Researcher: The target is a DUF4440 domain-containing protein from Acidobacteriota, possibly just one domain of it: MRRILAIALVVFAAASLSAGQNRGSRSAQGGNVEQGIRQLENERREALLHNDAAYFERVLAEDYMGTNQAGQVSNKAQTVANTRSGNPHFDSLSYNDLNVRIYGNTAVVSGRATIKGQDNGQDISGQARFLRVYVKRQGRWQLVAFSTTRMAQQ

The starting design is a 67-residue minibinder: SLSPQQLQQLQQAQQMQLFWDEFEEFLRRNGGGNGSDAAEAAAAVRRAMQEMLEEARREAKKKHHHH

Where does it sit?

Modeller: Its two helices lie across the target's strands. Helix 1 meets target residues including M65, T67, V133 and A145, while helix 2 runs from Y103 past V108 and L131 to R129. All structures and outcomes here are computed, not measured, with each effect judged by comparing the scores of predicted interfaces.

Researcher: Each variant is compared with the parent, the best design so far. What does the binder substitution A56->L do?

Modeller: Computed binding is essentially unchanged. Alanine at this helix 2 position has no lasting contact, and leucine only grazes target T149 and R150. The parent stays.

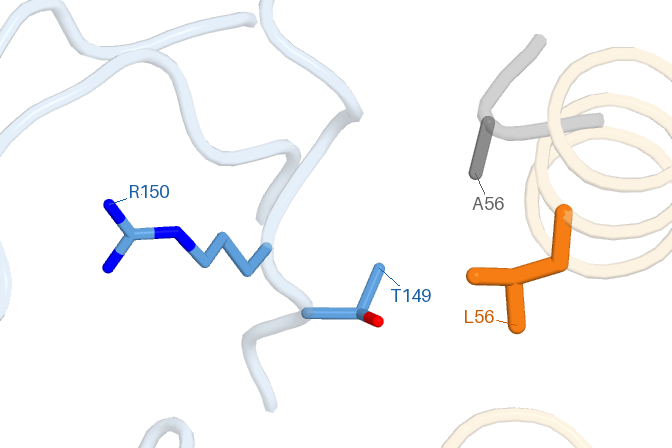
A56->L near target T149 and R150, with the old side chain gray, the new one orange and target residues blue. Throughout, dashed lines are the polar contacts of just the one model drawn; the description keeps to bonds found in a majority of the models.

Researcher: And V45->G, also in helix 2?

Modeller: A large predicted loss. Valine rests against target V108, whereas the glycine variant cannot be placed reliably. Glycine probably costs both hydrophobic contact and helix stability.

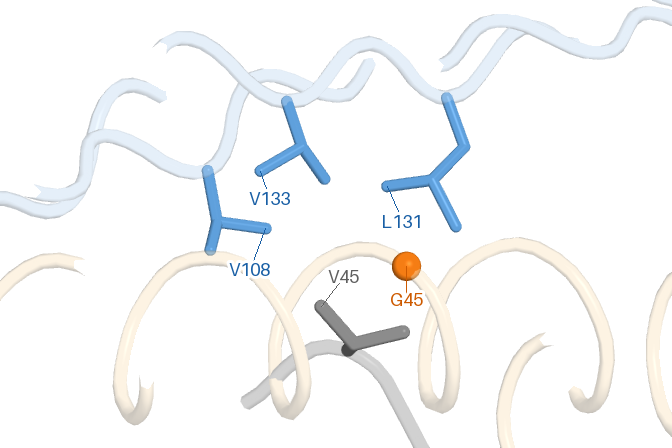
V45->G overlaid on the parent's pose, with target V108, L131 and V133.

Researcher: What about M52->E?

Modeller: It is inferior by the score. Methionine lies against target R129, F130 and T149, but glutamate only brushes the first two, and binder Q12 loses target A70. Despite the nearby arginine, a charge seems poorly suited here.

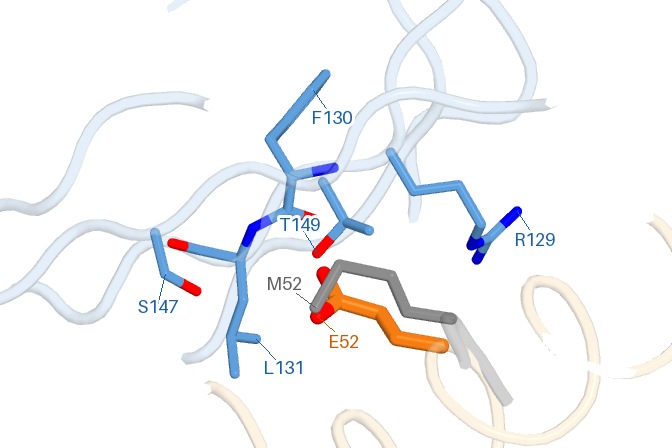
M52->E with target R129, F130, L131 and T149.

Researcher: And M52->Q?

Modeller: Computed binding goes up, and this becomes the parent. Glutamine keeps contact with target R129 and hydrogen-bonds to the F130 backbone. The binder shifts, its Q12 trading a backbone hydrogen bond to target A70 for one to Q69. Glutamine's amide can donate a hydrogen bond, unlike methionine or charged glutamate, which may explain the preference.

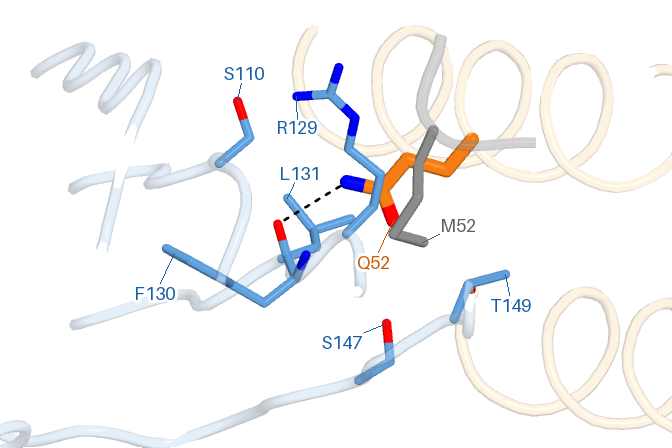
M52->Q with target R129, F130 and T149.

Researcher: What happens with K61->E, late in helix 2?

Modeller: A predicted gain, so it is carried forward alongside Q52. Neither side chain has a persistent target contact. The binder repositions, with its Q12 leaving target Q69 for R150, but the contacts don't show why reversing this charge helps.

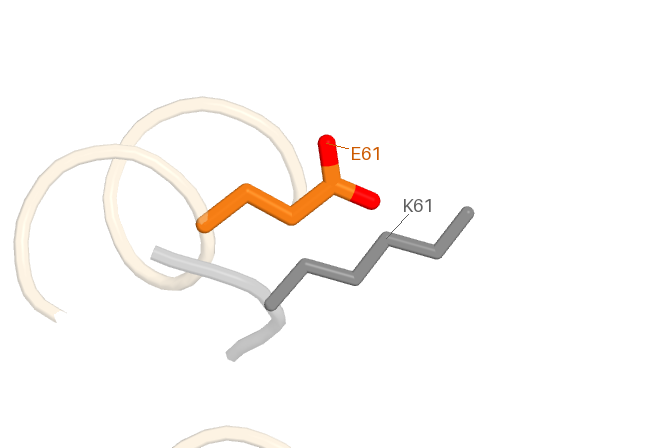
K61->E, with no target residue close enough to draw.

Researcher: How does F23->P fare in helix 1?

Modeller: The predicted effect is strongly negative. Phenylalanine covers target V133, V144 and A145; proline holds none of them, and the binder docks differently. It likely disrupts the helix as well as vacating a hydrophobic patch.

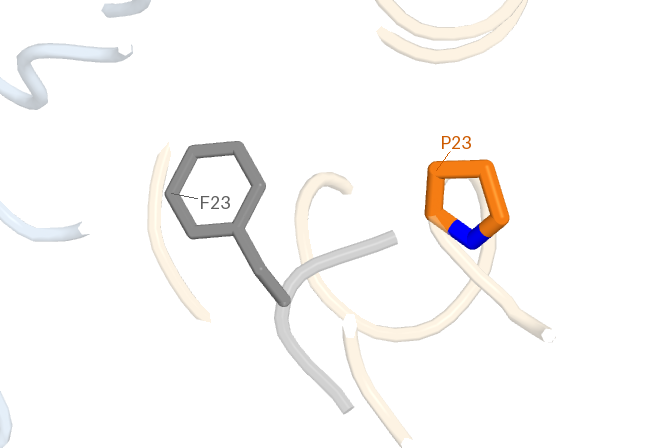
F23->P, with the parent overlaid on the new pose and no target residue close enough to draw.

Researcher: And L53->E in helix 2?

Modeller: Computed binding falls sharply. Leucine only skims target T149, and glutamate makes no stable contact. The binder moves, gaining contacts with target L131 and A152, while its Q12 loses T149 and R150. Leucine may support the binder's own packing, though that is an inference.

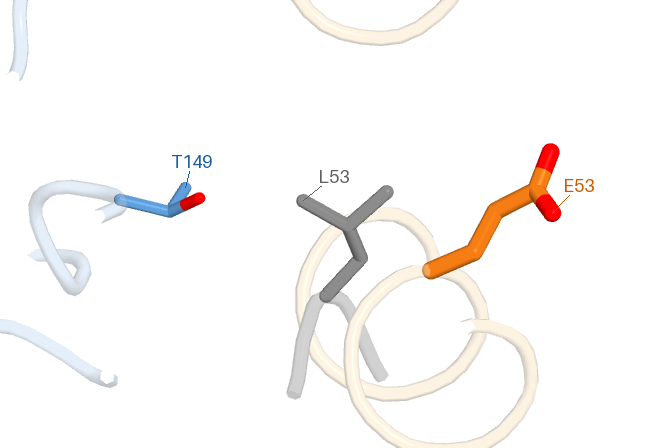
L53->E near target T149.

Researcher: What does A48->P do?

Modeller: It is far inferior by the score. Alanine sits against target L131. Proline touches S110 too, but the binder shifts and its Q12 again loses target T149 and R150. Proline lacks a backbone NH, so it probably distorts the middle of helix 2.

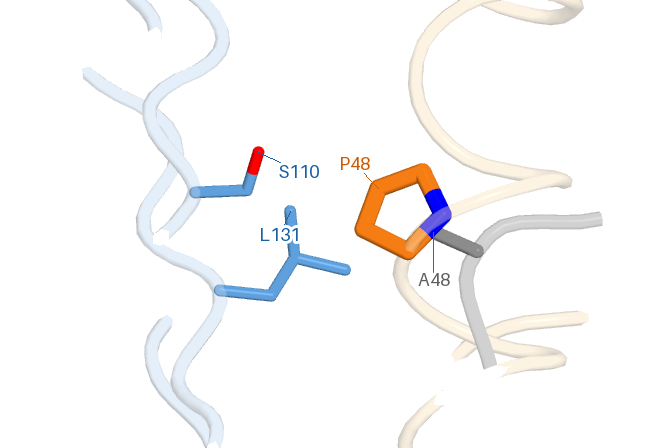
A48->P with target S110 and L131.

Researcher: And A48->E?

Modeller: The predicted effect is neutral, so the parent stays. Glutamate retains the contact with target L131, hydrogen-bonds to S110 and forms a salt bridge with R129. The cost of shedding water from a charged group may cancel those additions.

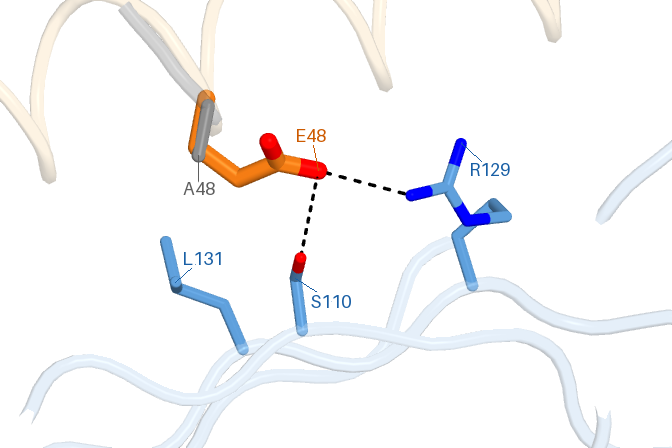
A48->E with target S110, R129 and L131.

Researcher: What about F19->L in helix 1?

Modeller: That brings a large predicted loss. Phenylalanine contacts target M65, T67 and A145, and with leucine the model finds no convincing placement. Hydrophobicity alone seems insufficient; the broad, flat ring may be needed.

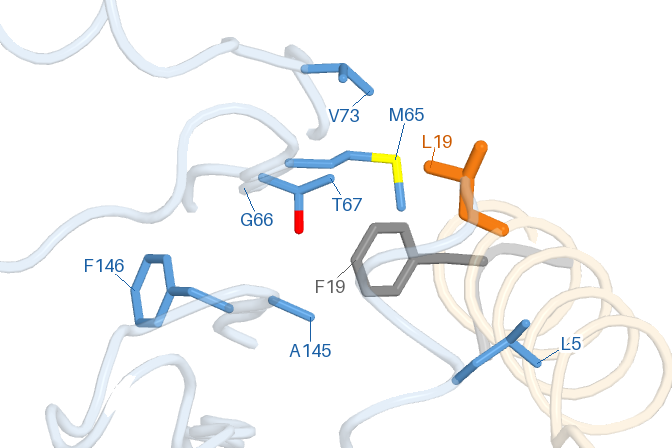
F19->L with target M65, T67, V73, A145 and F146.

Researcher: How does A48->I compare?

Modeller: It is superior by the score, and joins Q52 and E61 in the parent. Isoleucine meets target L131, as alanine does, and binder M16 gains contact with target T67. The larger nonpolar side chain plausibly covers L131 better, without glutamate's charge or proline's backbone strain.

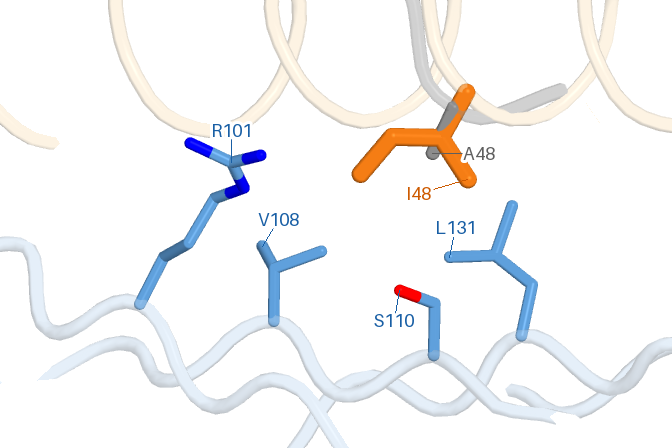
A48->I with target V108, S110 and L131.

Researcher: And V45->W?

Modeller: Computed binding drops steeply. In place of valine's contact with target V108, tryptophan reaches L131, V133, A145 and S147, while binder W20 loses L131 and V133. The new ring appears to compete with W20 for the same surface. Together with the glycine result, this suggests a need for moderate size.

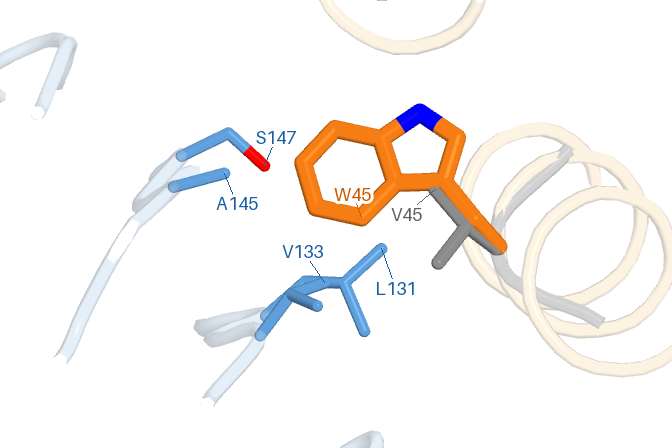
V45->W with target L131, V133, A145 and S147.

Researcher: What does Q9->K do, early in helix 1?

Modeller: The predicted effect is negative. Glutamine lightly touches target R150, while lysine has no regular partner, and binder Q12 loses T149 and R150, including its backbone hydrogen bond. Repulsion between lysine and that arginine is a possible cause.

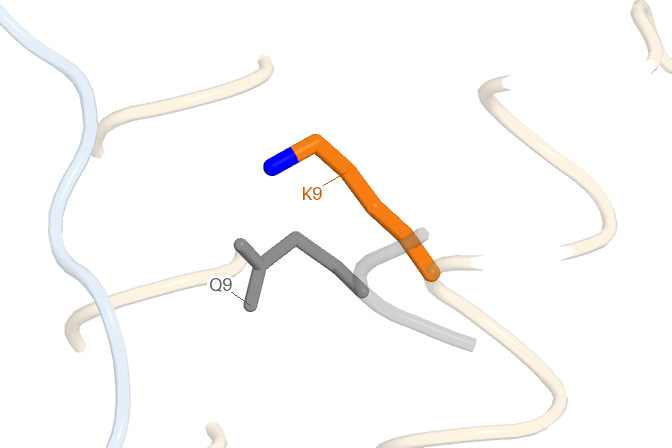
Q9->K, with the parent overlaid on the new pose and no target residue close enough to draw.

Researcher: And F26->E, further along that helix?

Modeller: It is about level by the score, and is not kept. Phenylalanine leans on target D63, and glutamate holds no contact. The binder shifts and its M16 leaves target T67, yet this ring appears dispensable.

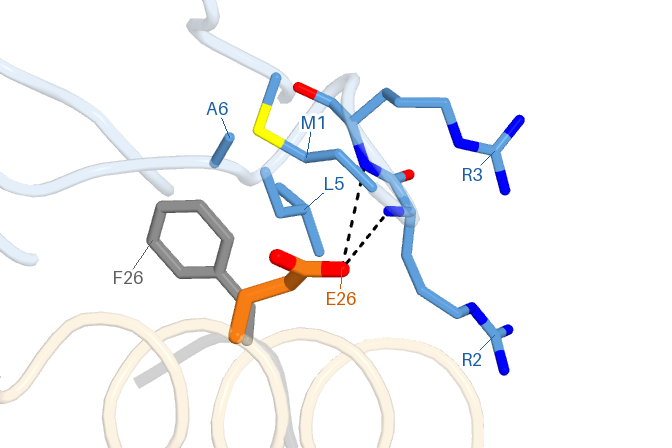
F26->E, with the parent overlaid on the new pose, near target M1, R2, R3, L5 and A6.

Researcher: What about A41->K in helix 2?

Modeller: It is much inferior by the score. Alanine nestles against target Y103 and T106, and the lysine variant has no dependable docking position. There is probably too little room for a long, charged side chain.

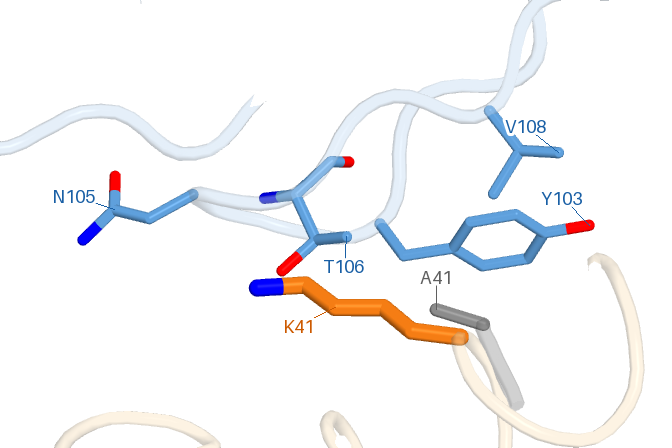
A41->K overlaid on the parent's pose, with target Y103, T106 and V108.

Researcher: And A60->S?

Modeller: Computed binding holds steady, and alanine stays. Both side chains only graze target A152 from the far end of helix 2, so the hydroxyl seems to have little to do.

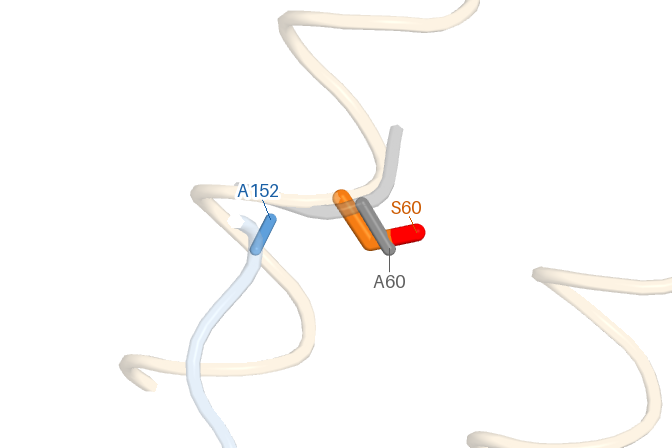
A60->S near target A152.

Researcher: How does M16->R do in helix 1?

Modeller: It gives a predicted loss. Methionine lies against target T67 and S147. Arginine instead touches T149 and hydrogen-bonds to the backbones of Q69 and T148, but the binder moves and its Q12 loses T149 and R150. The new bonds apparently fail to repay the contacts they displace.

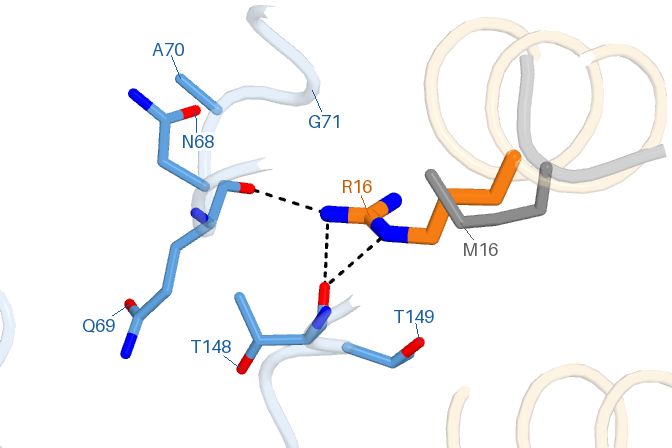
M16->R with target Q69, T148 and T149.

Researcher: And F19->M?

Modeller: Computed binding goes down. In this parent, phenylalanine spans target M65, T67, V73, A145 and F146, while methionine keeps only M65 and T67. Binder M16 also loses target T67, and Q12 loses T149. As with leucine, a nonaromatic side chain seems unable to replace the ring.

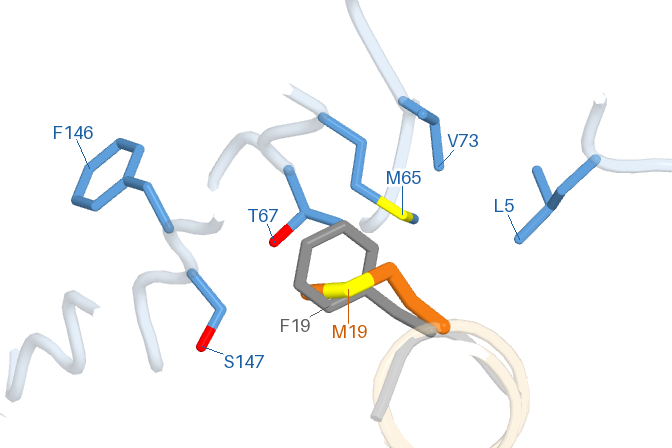
F19->M with target M65, T67, V73 and F146.

Researcher: What about A44->G in helix 2?

Modeller: There is no clear predicted gain or loss, so the parent stays. Alanine rests on target Y103 and glycine scarcely reaches it, suggesting this methyl group contributes little.

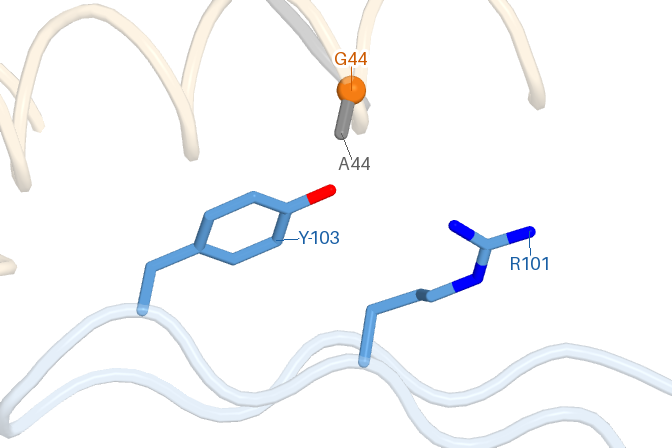
A44->G with target R101 and Y103.

Researcher: Which design is best overall?

Modeller: The one carrying M52->Q, K61->E and A48->I. It is far superior to the start by the score, and its interface is predicted with confidence.

Its sequence is: SLSPQQLQQLQQAQQMQLFWDEFEEFLRRNGGGNGSDAAEAAAAVRRIMQEQLEEARREAEKKHHHH

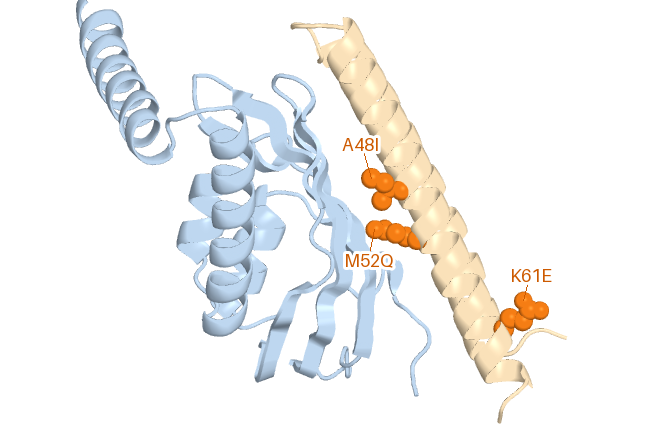
The final complex, with the target pale blue, the binder pale orange and the side chains that differ from the start as orange spheres.

Researcher: So what does this target want from a binder?

Modeller: The predictions favor a hydrophobic core against the target's strands. On binder helix 1, that means an aromatic ring at 19 over target M65, T67 and A145, phenylalanine at 23 over V133 and V144, and methionine rather than arginine at 16. Binder W20, never substituted, covers target L131 and V133 and hydrogen-bonds to S147.

On helix 2, they favor a small residue at 41 against target Y103 and T106, valine at 45 against V108, isoleucine at 48 against L131, and a neutral amide at 52 for the F130 backbone. Leucine at 53 and glutamate at 61 are preferred despite little or no direct contact. Several inferior variants lose binder Q12's hold on target R150, so it seems worth preserving.

Binder positions 26, 44, 56 and 60 tolerate the substitutions tried. The predictions argue against proline within the helices, glycine or tryptophan at 45, lysine at 9 or 41, and glutamate at 52 or 53. Extra hydrogen bonds or salt bridges do not by themselves raise computed binding.